Designing an antibody Fv against a GatB/YqeY domain-containing protein

The site on this GatB/YqeY domain-containing protein from Lactobacillales is a mostly helical surface where lysines and arginines lie among methionines and phenylalanines. A binder has to cover the greasy side chains while accommodating the charges beside them. Every structure and effect described here comes from prediction, and no binding was measured.

Target sequence: MALLDQLNTDMKVAMKAKDKFKLSVIRMLKAAVQNAEINKGSALSEDEEIELLARELKQRKESEAEFRQADGNAIQTVAKKYLG

Starting Fv: VH: QVQLQQSDAELVKPGASVKISCKASGYTFTRFPMHWAKQKPEQGLEWIGYIDPAIGSAKYNEKFKGKATLTADKSSSTAYMQLNSLTSEDSAVYFCKREAEDHWGQGTTLTVSS VL: DIQMTQSPASLSVSVGETVTITCRASENIGDELAWYQQKQGKSPQLLVYAGDVLEDGVPSRFSGSGSGTQYSLKINSLQSEDFGSYYCQHGYKPPDTFGGGTRLEIK

Modelled complex:
Amino acid sequence: MALLDQLNTDMKVAMKAKDKFKLSVIRMLKAAVQNAEINKGSALSEDEEIELLARELKQRKESEAEFRQADGNAIQTVAKKYLG
Amino acid sequence: QVQLQQSDAELVKPGASVKISCKASGYTFTRFPMHWAKQKPEQGLEWIGYIDPAIGSAKYNEKFKGKATLTADKSSSTAYMQLNSLTSEDSAVYFCKREAEDHWGQGTTLTVSS
Amino acid sequence: DIQMTQSPASLSVSVGETVTITCRASENIGDELAWYQQKQGKSPQLLVYAGDVLEDGVPSRFSGSGSGTQYSLKINSLQSEDFGSYYCQHGYKPPDTFGGGTRLEIK
């Protein structure tokens, strides 16, 4: 199943849970995948999806001063789910 | 308490530039992209774009590329929109809003008058 | 770009009536649809997100429904403070276009 399909499914779960931060993270990841597919002109391979996701989540972790590793930050939780 | 406080109304001449600010408080600024919208009197809302303050990247409605430049300052939790080469068609109320749809700034009225 | 067709453009109704406003998207937007209320001279305020999730603090007489390309906002037992303008907006992919709006007026 393509990463975009999984992100769409997880977005619906986050919507129903009223988890606005997790929803925002999933939206940003969806946007990154969609933009990469437009630039490539075709769907990403599984390896390309994993690399893109890892880059996006790492950038956000590194740039965010308030990131808290121990509390299961939504960014870290999403990274675990998709990276494996 | 989430709050988005925009800068004051502006009256400017055609051809000038203006920079509208949106200061965020009550949440972690880098966790949510900031969107901008335009509303002319008795007209609807137009989406301008967003800035992702975590990485400094912006996405624009093609209609506003070259007109608007979106930036963010993490240290002051403030998003900015600069509007260039102003004409009377740019006279409008401009809003910032947080990605989760749930918070809007109070609006900044821009009047471009010769 | 995804086009959002909102109807009706205006509506005159009496307090106590039930109102339905619709938005149709030109393609599937995956339930990423928000409804806003805007009073004259004020910022829009979120009523519903994700198509059918009521924002905290919004009266239960408001409800959203729909999926795919067709969405509705329903206002039961309309109150005097509900008059104003209503907008939908999708968040599926940029540009995040708004519907054209619905002006709700007292009959």

Numbering is sequential along each chain. Binder residues carry VH or VL, and all others are the target's.

The first design combines VH D52N with VL G91L. The aspartate forms a salt bridge with R60, and the glycine grazes R27. Predicted affinity falls from that of the start, which remains the running best. No reliable pose emerges. Losing the charge opposite R60 is a plausible cause, but the leucine could also contribute.

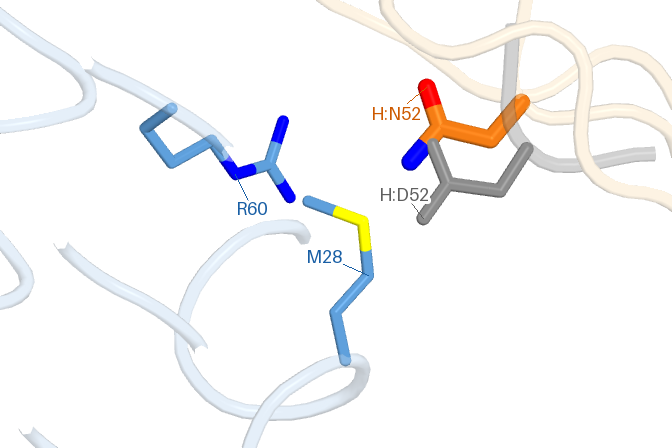
VH D52N beside target M28 and R60, with the old side chain gray, the new one orange and target residues blue. Only one of the repeated predictions is pictured each time, with dashes for its possible hydrogen bonds; the text goes by what most predictions agree on, which may be fewer bonds.

VH Y50S shortens a tyrosine that only brushes A31. Predicted affinity falls. The serine makes no lasting contact, although VH E99 gains packing and a backbone hydrogen bond with R27. The ring may support the interface more than its light contact suggests.

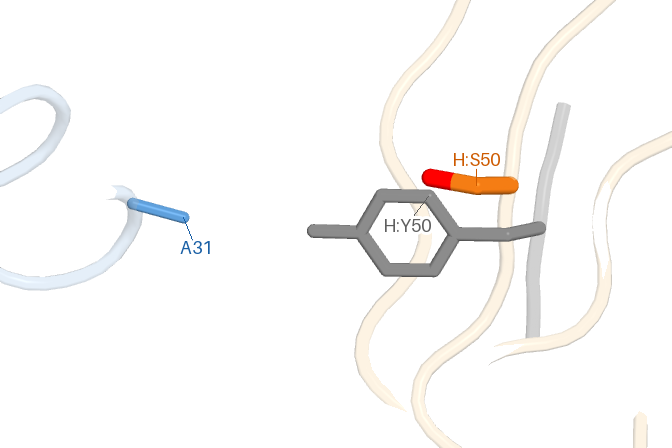
VH Y50S near target A31.

VH D52Y puts an aromatic ring in place of the partner of R60. Here predicted affinity falls sharply, and the complex cannot be placed with confidence. This edit stands alone, and both replacements tried here remove the carboxylate, so the salt bridge probably helps anchor the binder.

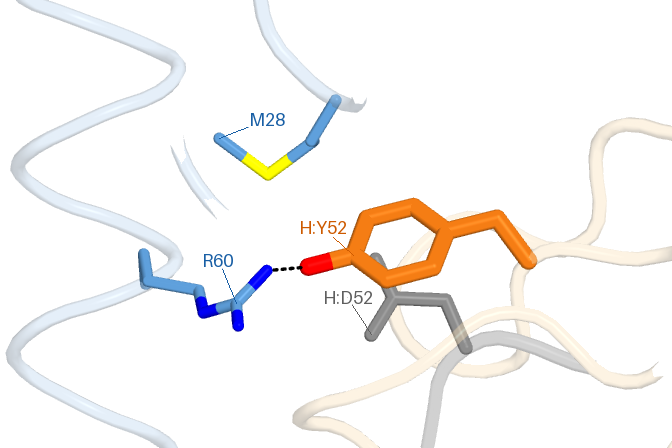
VH D52Y with target M28 and R60.

Next, VL V53R replaces a valine resting on K18, and VL G91D replaces the glycine near R27. The pair makes predicted affinity fall. The arginine packs on K16, while the aspartate gains a salt bridge, packing and a backbone hydrogen bond with R27. However, VH E101 loses its own bridge to R27, and VH F32 and VH D102 stop packing on K20. The acids may compete, or the arginine may be unwelcome among lysines.

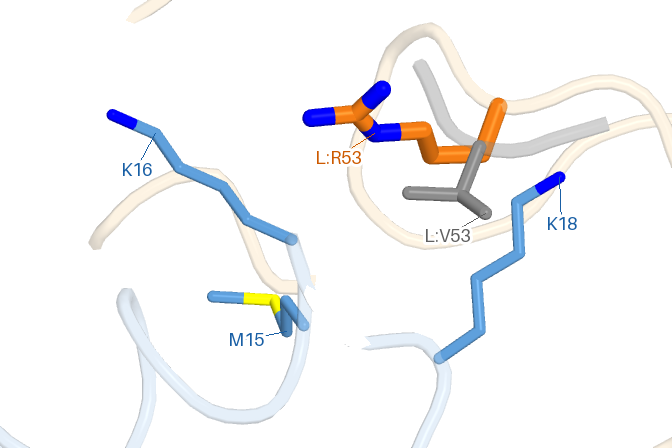
VL V53R with target M15, K16 and K18.

Another design joins VH R31E, VL D31L and VL A50P. The arginine packs on F21, makes a backbone hydrogen bond with S24 and bridges to E64, with R68 close by. The aspartate skims K12 and M15, and the alanine rests on M15. Predicted affinity falls. Leucine and proline both pack on M15, but the glutamate keeps only the F21 contact, and the VH A54 hydrogen bond to S63 disappears. Reversing the charge near E64 is one possible cost.

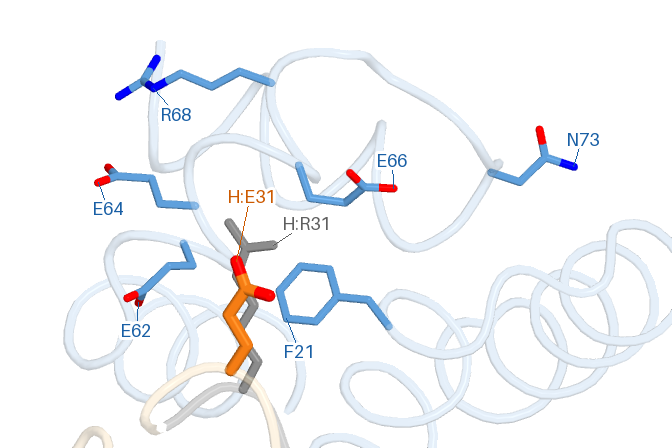
VH R31E among target F21, E62, E64, E66 and R68.

VH E99D trims a methylene from a glutamate that packs on S24 and pairs with R27. Predicted affinity rises, and this becomes the running best. The aspartate keeps the salt bridge and hydrogen-bonds to S24. VH Y50 now packs on M28, and VL G91 makes a backbone hydrogen bond with R27. The shorter acid seems to let its neighbours settle closer.

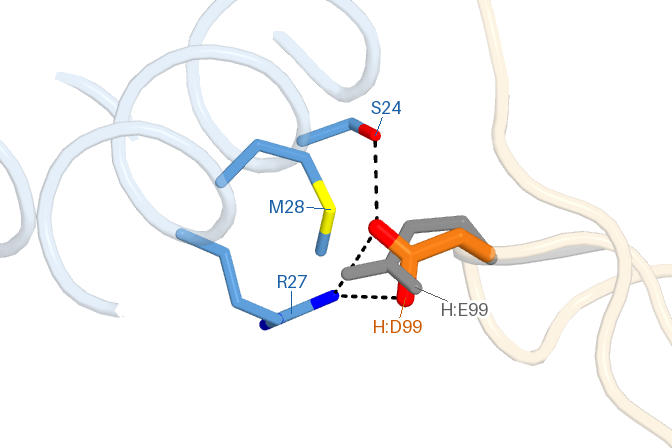
VH E99D with target S24, R27 and M28.

On that background come VH E101Y, VL G91D and VL D96Y. The glutamate bridges to R27, the glycine hydrogen-bonds to it through the backbone, and the aspartate has no consistent contact. Predicted affinity rises again, and all three edits carry forward. VL D91 takes up a salt bridge with R27, VL Y96 packs on that arginine, and VH Y101 lies against K20, though VH F32 and VH D102 stop packing there. VH R31 also gains a bridge to D71. Unlike the earlier design with VL G91D, this one removes other acids, which may relieve crowding of negative charge. No edit can be credited alone.

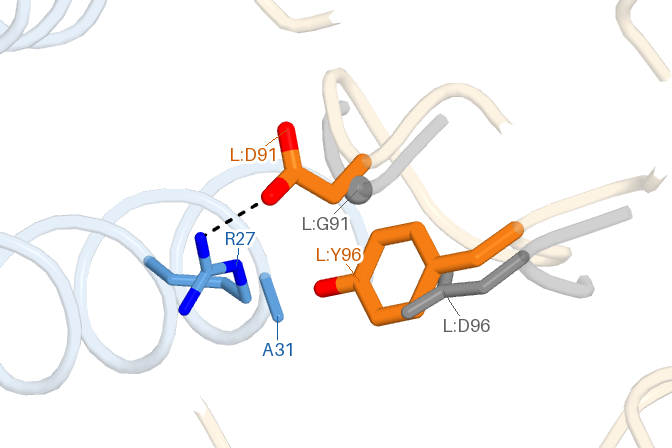
VL G91D and VL D96Y with target R27 and A31.

VH F32W enlarges a ring lying on F21 and S24, while VH A100D replaces an alanine packed on K20. With these, predicted affinity rises, giving a new running best. The tryptophan spans K20, F21 and S24, whereas the aspartate hardly meets K20. VH Y101 adds packing on L23 and a hydrogen bond to R27, and VL D31 packs on M15. Fuller aromatic coverage is a reasonable explanation, though the edits are not tested separately.

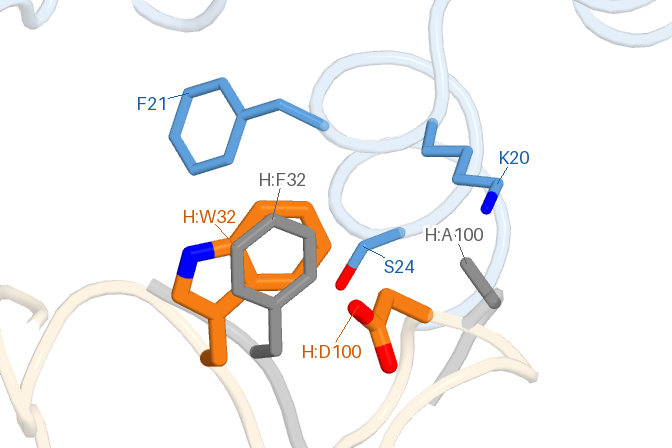
VH F32W and VH A100D with target K20, F21 and S24.

VH R31D changes an arginine whose only steady contact is now with F21. Predicted affinity falls steeply, and no dependable pose is found. That packing alone hardly explains so large an effect. With E64 and D71 nearby, a long positive side chain probably suits this spot much better than a short acid.

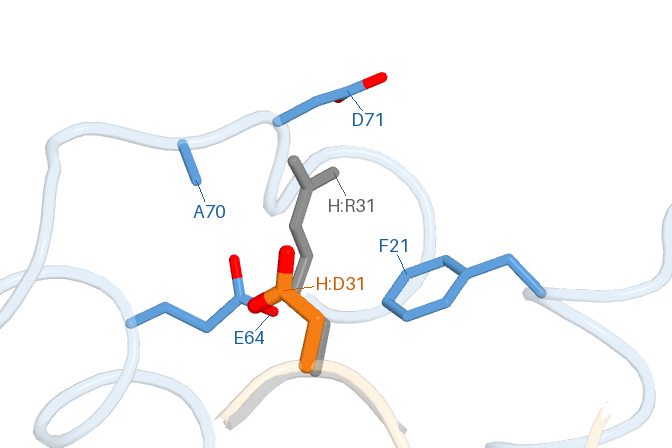
VH R31D, overlaid on the earlier design's pose, near target F21, E64 and D71.

VH R31F comes with VL A50W and VL V53G, replacing residues that pack on F21, M15 and K18 respectively. The result is a large fall in predicted affinity. The phenylalanine touches F21 and D71, and the tryptophan spreads over M11, K12, M15 and L23, but the glycine leaves K18. VH Y101 stops packing on K20, VH D99 stops packing on R27, and VL G30 loses its hydrogen bond to K12. The added bulk may disturb the central contacts.

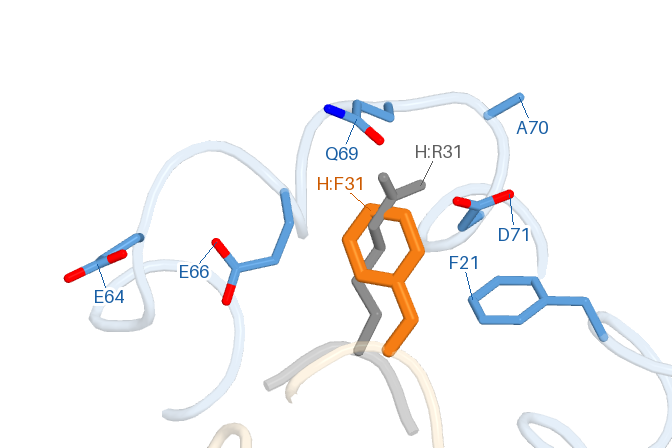
VH R31F with target F21, E64, E66 and D71.

VL G30N adds a side chain to a glycine that makes a backbone hydrogen bond with K12. Predicted affinity holds about level, so the edit is not kept. The asparagine packs on N8 and K12 and hydrogen-bonds to the N8 backbone, while VL Y92 gains contacts with N8 and K30. These may merely offset the original bond.

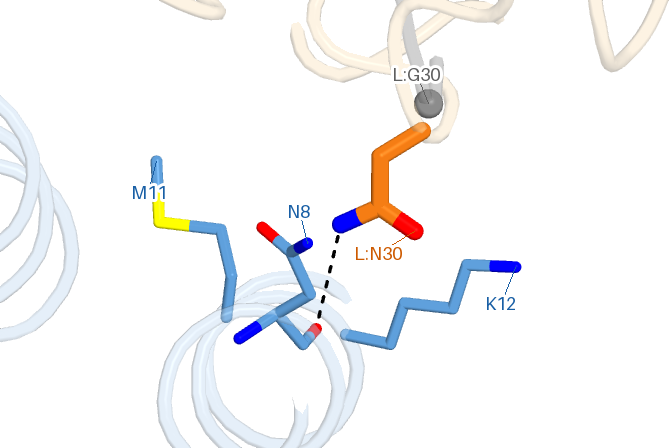
VL G30N with target N8, M11 and K12.

VH T30Y is paired with VH Y101R. The threonine grazes F67, while the tyrosine packs on K20, L23 and R27 and hydrogen-bonds to R27. Predicted affinity falls. VH Y30 gains contacts with F67 and R68, but VH R101 gives up the ring's contacts and brings positive charge close to R27. That exchange likely outweighs the gain.

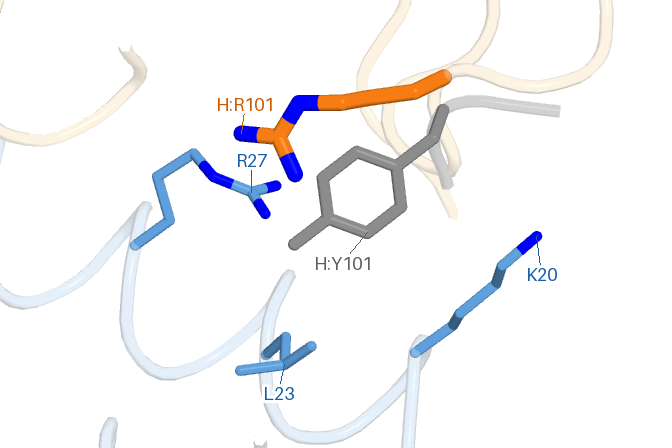
VH Y101R with target K20, L23 and R27.

VH T30L and VH R31D alter the neighbours that brush F67 and pack on F21. Predicted affinity falls a long way, leaving the pose uncertain. This resembles VH R31D alone, so the leucine offers no evident rescue.

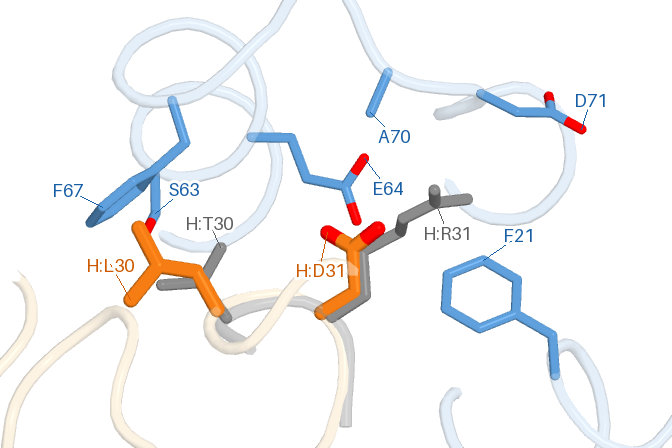
VH R31D and VH T30L, overlaid on the earlier design's pose, near target F21, E64, F67 and D71.

VH T30V and VH R31N change the same neighbours of F67 and F21, while VH Y101R replaces the ring over K20, L23 and R27. Again predicted affinity falls. The valine makes no stable contact, the asparagine retains F21, and the arginine once more sits close to R27. Repulsion there may contribute, as may losing the positive charge of VH R31.

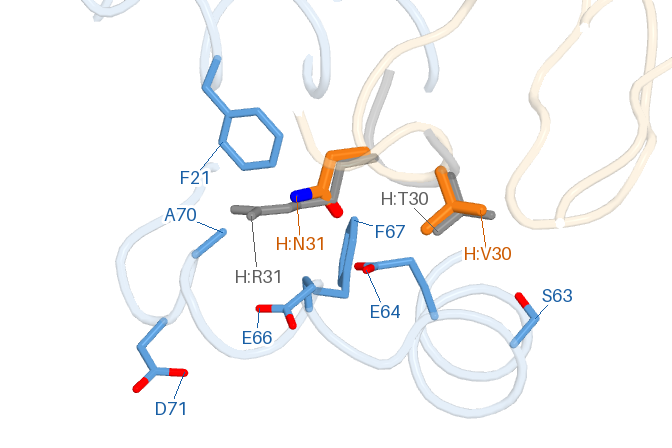
VH R31N and VH T30V near target F21, E64, F67 and D71.

VH R31D, VL A50S and VL Y96A replace side chains packed on F21, M15 and R27 respectively. Predicted affinity falls heavily. The pose shifts, none of the new residues holds a contact, and VH Y101 and VL Y49 both leave L23. Since VH R31D is very costly by itself, the share of the VL edits is unclear.

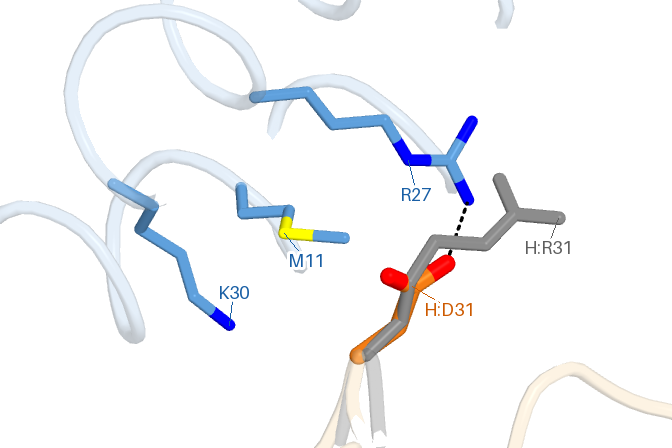
The VH R31D design, with the old binder overlaid on the new pose, and target M11, R27 and K30.

The best design overall carries VH F32W, VH E99D, VH A100D, VH E101Y, VL G91D and VL D96Y. Its predicted affinity is far above that of the start, and its interface is modelled with confidence.

Final Fv: VH: QVQLQQSDAELVKPGASVKISCKASGYTFTRWPMHWAKQKPEQGLEWIGYIDPAIGSAKYNEKFKGKATLTADKSSSTAYMQLNSLTSEDSAVYFCKRDDYDHWGQGTTLTVSS VL: DIQMTQSPASLSVSVGETVTITCRASENIGDELAWYQQKQGKSPQLLVYAGDVLEDGVPSRFSGSGSGTQYSLKINSLQSEDFGSYYCQHDYKPPYTFGGGTRLEIK

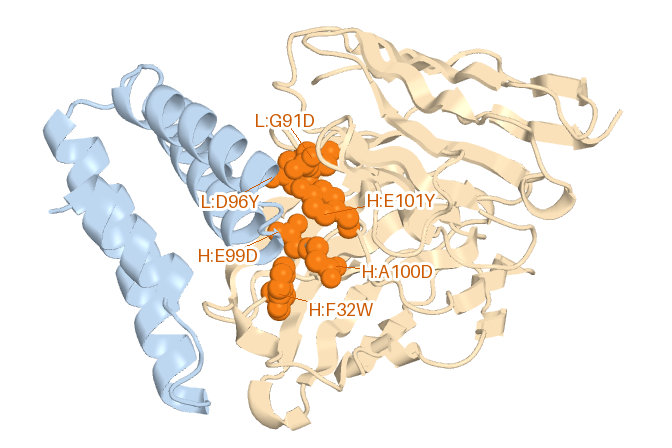
The final complex, with the target pale blue, the binder pale orange and side chains that differ from the start as orange spheres.

The predictions favor surrounding R27 with short acids at VH 99 and VL 91 and tyrosines at VH 101 and VL 96. They favor aromatic cover across K20, F21, L23 and S24, supplied by VH W32 and VH Y101, along with an aspartate at VH 52 for R60, a tyrosine at VH 50 against M28 and an arginine at VH 31 beside F21. Small nonpolar residues at VL 50 and VL 53 remain against M15 and K18, though their replacements appear only in combinations. The changes to avoid, on these predictions, are an acid at VH 31, loss of the acid at VH 52, positive charge beside R27, and bulk that gains peripheral contacts at the expense of central ones.